Student: The target is a glutathione-specific gamma-glutamylcyclotransferase from Rhodospirillales, possibly just one domain of it.

Its sequence is: MTADAIGDASDFWVFGYGSLMWDPCFTVAESSWGIVRGYHRALCILSVRNRGTWEQPGLALGLERGGSCRGRIFRIPPDAVATARAALWAREMPNEAYVPRLLSVRLDDGRRLPALVFVARPGHPQHVSHLPPSAAAIMVAEGRGQYGTALDYLRNVVAHLDGFGIADGPLHRILSLAEAIAGDAATG

The starting 64-residue minibinder is: MTEEEKAKEFFEFLKDLLERLKKELKKYGEKNISKFRELLRKFRKKAREKKEELGIEDYEEGEQ

Predicted complex (target, then binder):
Amino acid sequence: MTADAIGDASDFWVFGYGSLMWDPCFTVAESSWGIVRGYHRALCILSVRNRGTWEQPGLALGLERGGSCRGRIFRIPPDAVATARAALWAREMPNEAYVPRLLSVRLDDGRRLPALVFVARPGHPQHVSHLPPSAAAIMVAEGRGQYGTALDYLRNVVAHLDGFGIADGPLHRILSLAEAIAGDAATG
Amino acid sequence: MTEEEKAKEFFEFLKDLLERLKKELKKYGEKNISKFRELLRKFRKKAREKKEELGIEDYEEGEQ
């Protein structure tokens, strides 16, 4: 799916499960929380620029098949859709580590509607799966790139999930380990 | 090599290192943070050497 394939002037919804939850790059007419089924959130994208370097890579979130994912959903007003499409593609697609998908999202109010979701591209060179939690935690604790640390990135994700009462046990485990690792490094 | 080809080769190398890391971690249990840090330091040294070998200069990536 290309940016042009999103279509014209009708309602356009975007689902965010990582940094989009606190930092949407577009005008928001309405926001809510919702669930995507068939995909789960994971630290499955190597980061060598935004949250790490080539020598000390960090991790970013992607969606992998299986399970479900709760996140924020945003409606973009019709007159801002073209600008939002351009911003999203510039933000998400420069290395094509994500695939734009139109997926059904069930909102907390019961509505079911299609939303744009960027899922991890299977087979992409930066896609890694099944990292042990301790390895992921060290990469998060030590990764630092142009947008800041991978640790702050994960802190923000978890804080937003916690603030809405959403449990994501694997991410909480990785964050807890990464905080311990970062605290130990500060004493060295 | 193009920058895209260099990046792909680097990530394939890094994934091989990460698969070796997974095997080593099974030997020591996931709670042994000191051993994990030592293993990752060794892998990062190899990653630095590979990056220098390939001469990677430009790359952009997305972030969800």
């Amino acid at each position: 799916m290309t940016a042009d394939a999103i279509g014209d002037a009708s309602d356009f919804w975007v689902f965010g499960y990582g940094s989009l939850m606190w930092d949407p790059c577009f005008t928001v007419a309405e926001s809510s929380w919702g669930i995507v089924r068939g995909y789960h959130r994971a630290l499955c994208i190597l980061s060598v620029r935004n949250r790490g370097t080539w020598e000390q890579p960090g991790l970013a979130l992607g969606l992998e098949r299986g399970g479900s994912c709760r996140g924020r959903i945003f409606r973009i007003p019709p007159d801002a859709v073209a600008t939002a499409r351009a911003a999203l593609w510039a933000r998400e697609m420069p290395n094509e580590a994500y695939v734009p998908r139109l997926l059904s999202v069930r909102l907390d109010d019961g509505r079911r509607l299609p939303a744009l979701v960027f899922v991890a591209r299977p087979g992409h060179p930066q896609h890694v799966s099944h990292l042990p939690p301790s390895a992921a935690a060290i990469m998060v604790a030590e990764g630092r790139g142009q947008y800041g640390t991978a640790l702050d990135y994960l802190r923000n994700v978890v804080a937003h999930l916690d603030g809405f009462g959403i449990a994501d046990g694997p991410l909480h485990r990785i964050l807890s380990l990464a905080e311990a690792i970062a605290g130990d490094a500060a004493t060295g | 090599m193009t920058e895209e080809e260099k990046a792909k080769e680097f990530f394939e190398f890094l994934k091989d290192l990460l698969e070796r890391l997974k095997k080593e971690l099974k030997k020591y249990g996931e709670k042994n943070i000191s051993k994990f840090r030592e293993l990752l330091r060794k892998f990062r040294k190899k990653a630095r050497e590979k990056k220098e070998e390939l001469g990677i200069e430009d790359y952009e990536e997305g972030e969800q």

Where do they meet?

Tutor: The binder's two helices lie against target loops around W54 and P125 and a helix carrying I138 and E142. Its tail runs past target S47 to N50 toward Y17, S19 and E92. Every structure and binding effect here is computed, not measured.

Student: Each step is compared with the best design so far, the reference. Is the variant with binder substitutions F11Y, L40D and Q64G predicted to hold on more tightly?

Tutor: Seemingly not; its grip loosens. In the first helix, Y11 gains a hydrogen bond to target Q126 but loses W54. In the second, D40 puts negative charge beside target E142. At the tail's tip, G64 gives up packing against target Y17, L20 and Y98. Any of these could hurt.

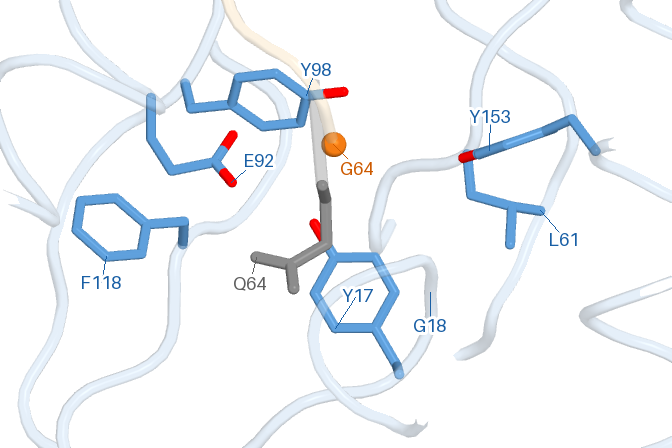
Q64G near target Y17, E92 and Y98, with the old side chain gray, the new one orange and target residues blue. In every panel, a dashed line is a polar contact in that particular model; the text counts only contacts that most of the models share.

Student: True or false: F10M with L14I would favor binding in the predictions.

Tutor: True, and this becomes the reference. Both sit in the first helix. M10 keeps the contact with target W54, while I14 reaches W54 and P57 as well as the L46 that leucine touched. The branched isoleucine may fit this hydrophobic patch better, though the substitutions aren't separated.

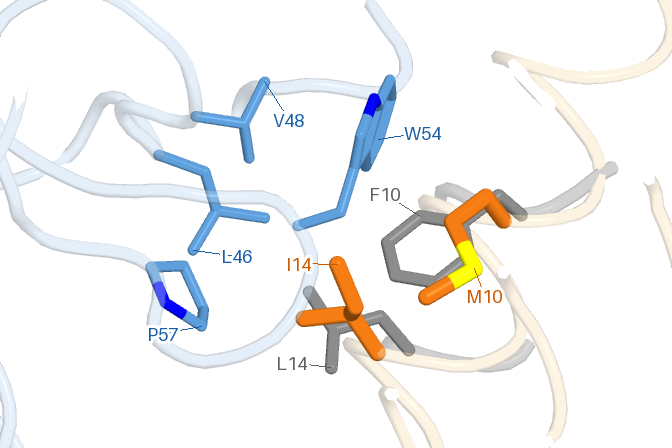
L14I and F10M beside target L46, V48, W54 and P57.

Student: Would you expect R44Y with E63N to help the binder engage?

Tutor: No, engagement seems unaffected, so the reference stays. In the second helix, Y44 trades a salt bridge with target E142 for packing against it. In the tail, N63 loses the salt bridge to target R51, but its backbone hydrogen-bonds to S19, R91 and E92. Gains may offset losses.

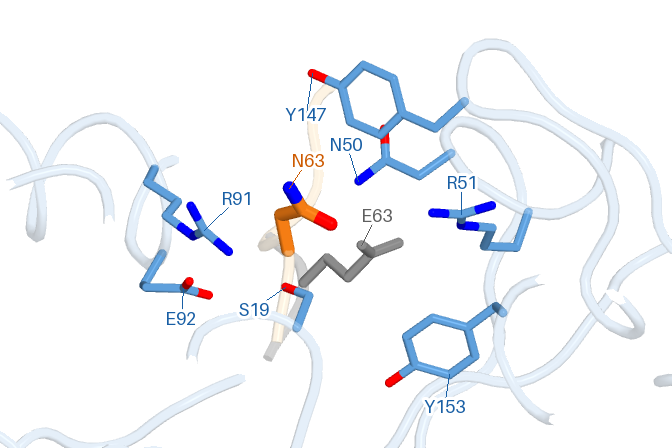
E63N among target S19, R51, R91 and E92.

Student: Would you expect L21Y, R44Q and E57I to destabilise the complex?

Tutor: Yes, it is likely destabilised. Y21, in the first helix, finds no lasting contact where leucine grazed target A135. Q44 loses E142 and only brushes Q56, and I57, in the tail, loses a backbone hydrogen bond to target W54. Nothing at these positions replaces the losses.

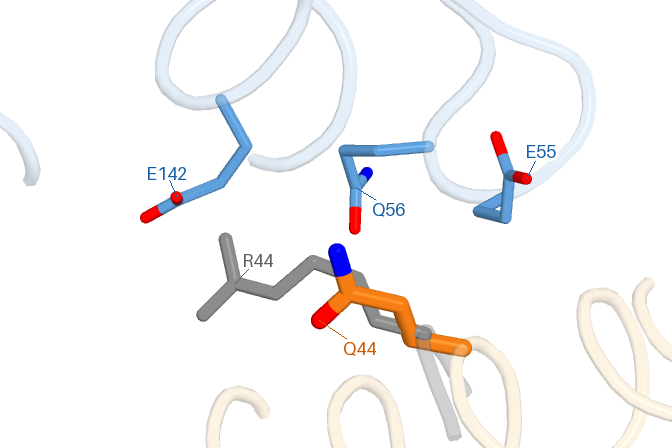
R44Q near target E55, Q56 and E142.

Student: What's the predicted binding outcome of L25V with D58E?

Tutor: No meaningful shift. Late in the first helix, the smaller V25 leaves target S134, A135 and I138 for P132. In the tail, E58 preserves the salt bridge to target R49, as another acid can.

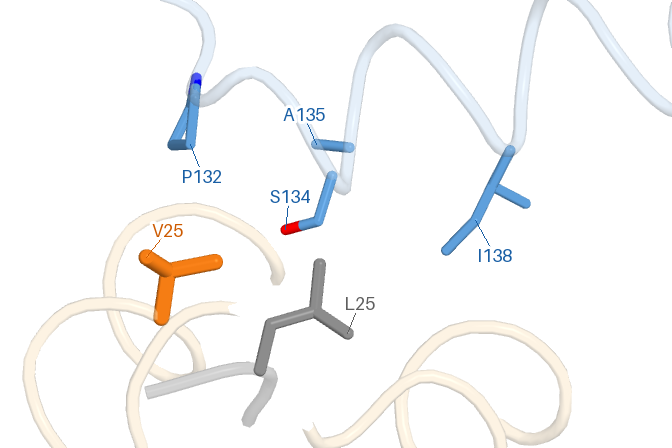
L25V beside target P132, S134, A135 and I138.

Student: Does the Y59F and E63Y variant grip more tightly in the model?

Tutor: Seemingly not; its grip stays similar. In the tail, F59 loses a hydrogen bond to target N95 but still nestles against V48, W54, N95 and Q126, suggesting the ring matters more than the hydroxyl. Y63 replaces the R51 salt bridge with a hydrogen bond and makes the backbone bonds seen with N63.

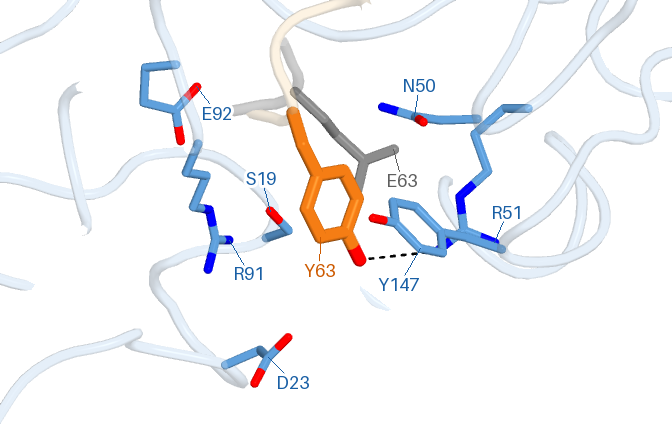
E63Y among target S19, R51, R91 and Y147.

Student: True or false: I33V with E63K is predicted to favor binding.

Tutor: False; binding would be about the same. In the second helix, V33 keeps target D184 but loses I181. K63 swaps the R51 salt bridge for one with target D23, while approaching the like-charged R91. Position 63 seems tolerant, perhaps because its backbone can do the bonding.

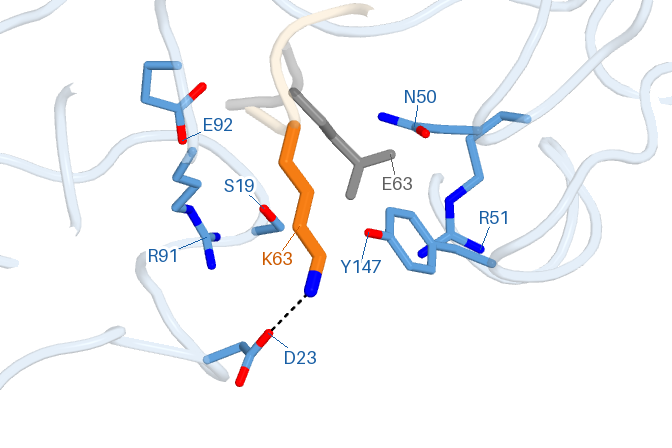
E63K near target D23, R51 and R91.

Student: Would you expect L40T with R44L to help engagement?

Tutor: No, it should hinder it. T40 touches target I138 and E142, where the reference's leucine touches Q56 and E142. L44 keeps Q56 but loses E142. Tyrosine at 44 kept that contact without a charge and was tolerated, so reach may matter more than charge.

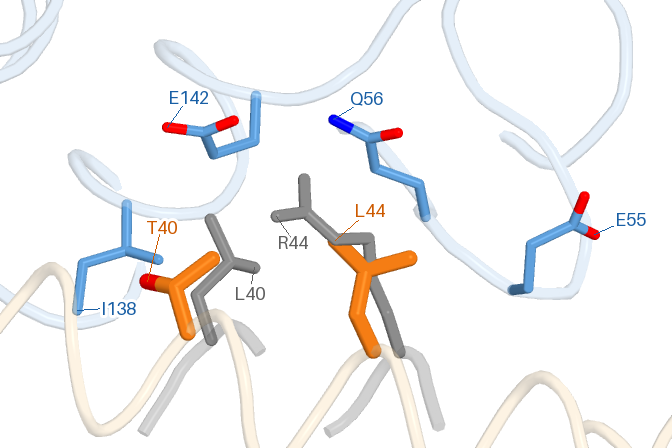
R44L and L40T facing target E55, Q56, I138 and E142.

Student: Would you expect K22F with L40G to destabilise the complex?

Tutor: No, stability likely stays the same. In the first helix, F22 rests on target P132 as lysine did. G40 has little contact left, yet binder F43 picks up target M139, which may compensate. So size at 40 alone can't explain the earlier losses.

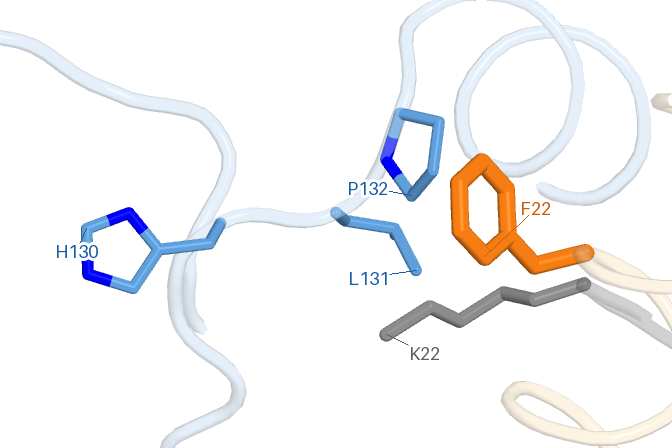
K22F beside target H130, L131 and P132.

Student: What's the predicted binding outcome of F11I, K15Q and E61N?

Tutor: A large reduction. I11 loses target L46 and V48. Q15, also in the first helix, keeps only the hydrogen bond to H127, whereas lysine bonded to the backbone of H124, P125 and H127. In the tail, N61 loses glutamate's hydrogen bonds to target S47, Q126 and the backbone of V48 to N50. Charged groups suit such clusters of backbone partners, but the blame can't be divided.

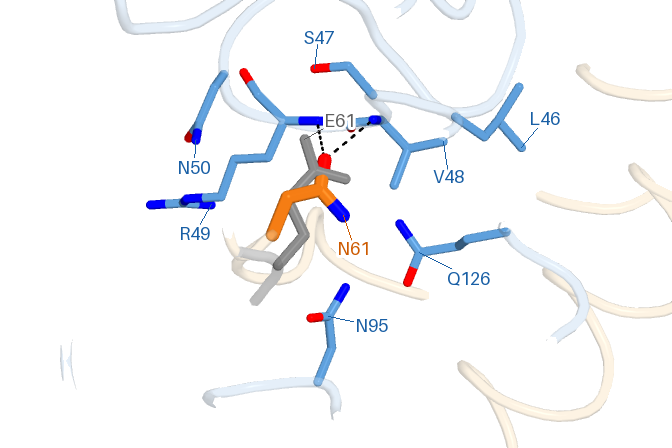
E61N beside target S47, V48, R49, N50 and Q126.

Student: Is the Y59T, G62N and Q64W variant predicted to hold more tightly?

Tutor: Seemingly not; its grip loosens. None of these tail residues keeps a stable contact. Gone are the ring packing at 59, glycine's backbone bond to target N95, and glutamine's contacts with Y17, S19, E92 and Y98. The tail may need a flexible glycine, or lack room for tryptophan.

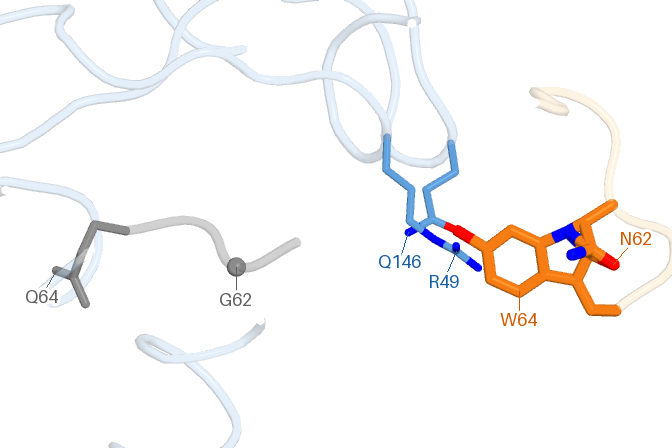
Q64W and G62N with target R49 and Q146, the old binder laid onto the new pose.

Student: True or false: the predictions say E61W with Q64M would favor binding.

Tutor: False; it would disfavor binding. W61 lies against target V48, W54 and N95 without glutamate's hydrogen bonds, and binder Y59 loses V48 and W54. M64 packs against target Y17, L20, E92 and Y98 but no longer bonds to S19 or E92. Nonpolar bulk seems a poor trade for these polar links.

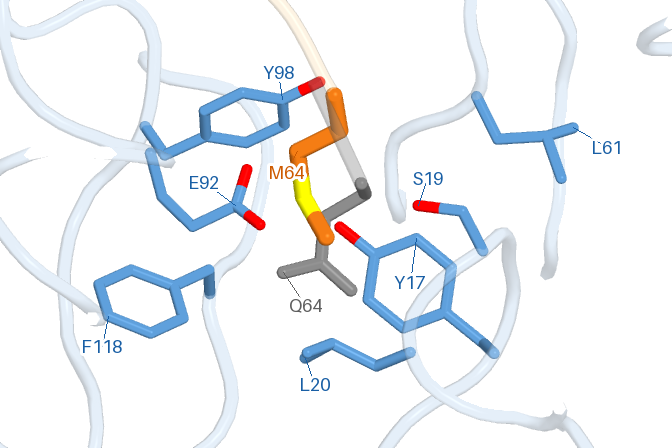
Q64M among target Y17, S19, L20, E92 and Y98.

Student: Would you expect L40M, I56V and E63N to help engagement?

Tutor: Yes, they should help, and this becomes the reference. The flexible M40 lies on target I138 and E142 rather than Q56 and E142. V56, just past the second helix, keeps target W54. N63 again trades the R51 salt bridge for backbone bonds, and binder Q64 gains a hydrogen bond to target Y17. E63N brought no net gain alongside R44Y, so the contacts don't settle which substitution helps.

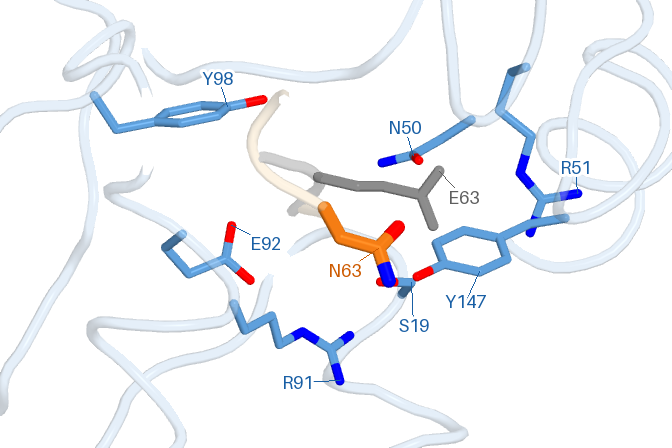
E63N among target S19, R91, E92 and Y147.

Student: Would you expect I14V, R37A and F43I to destabilise the complex?

Tutor: Yes, it is likely destabilised. The shorter V14 only skims target L46, W54 and P57. In the second helix, A37 loses the salt bridge to target D184, and I43 loses P57. Each smaller side chain appears to fall short of its partners.

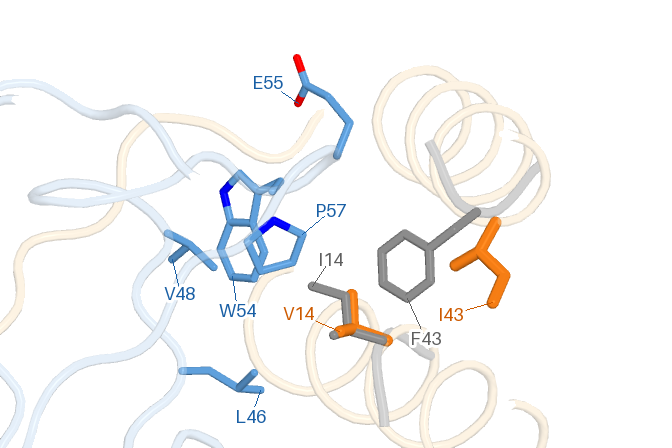
I14V and F43I near target L46, W54 and P57.

Student: What's the predicted binding outcome of F43Y, E60H and E61Q?

Tutor: A reduction. Y43 loses target P57, and H60, in the tail, leaves P94 and N95 for R49. Q61 still bonds to the target's backbone but loses its hydrogen bonds to S47, N50 and Q126. An amide may be unable to match the carboxylate here.

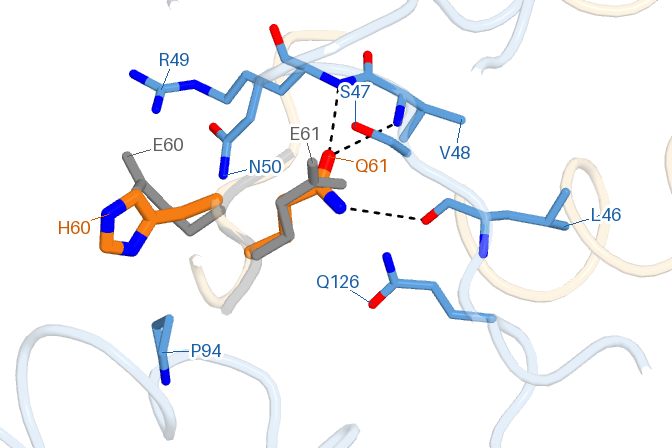
E61Q and E60H near target S47, R49, N50, P94 and Q126.

Student: Which design is best overall?

Tutor: The one carrying F10M, L14I, L40M, I56V and E63N. It is predicted to bind far better than the start, with a confidently modelled interface.

Its sequence is: MTEEEKAKEMFEFIKDLLERLKKELKKYGEKNISKFRELMRKFRKKAREKKEELGVEDYEEGNQ

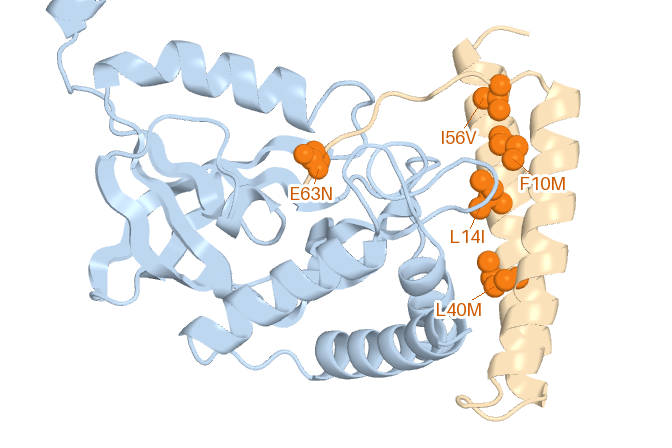
The final complex, with the target pale blue, the binder pale orange and side chains that differ from the start as orange spheres.

Student: So what does this target want from a binder?

Tutor: Substitutions always came in groups, so each preference is an inference. The predictions favor hydrophobic coverage of target L46, V48, W54 and P57, using binder F11, I14, F43 and an aromatic ring at 59, with M10 alongside. They favor K15 against the target backbone at H124 to H127, methionine at 40 over I138 and E142, and a long side chain at 44 near Q56.

In the tail, they favor E61 for the target's S47 to N50 stretch, glycine at 62, and Q64 by Y17, S19 and E92. Binder positions 22, 25, 33 and 63 appear more forgiving. Avoid an acid at 40 beside E142, shrinking 11, 14 or 59, and replacing E61 or Q64, since every variant that did so is predicted to bind more weakly.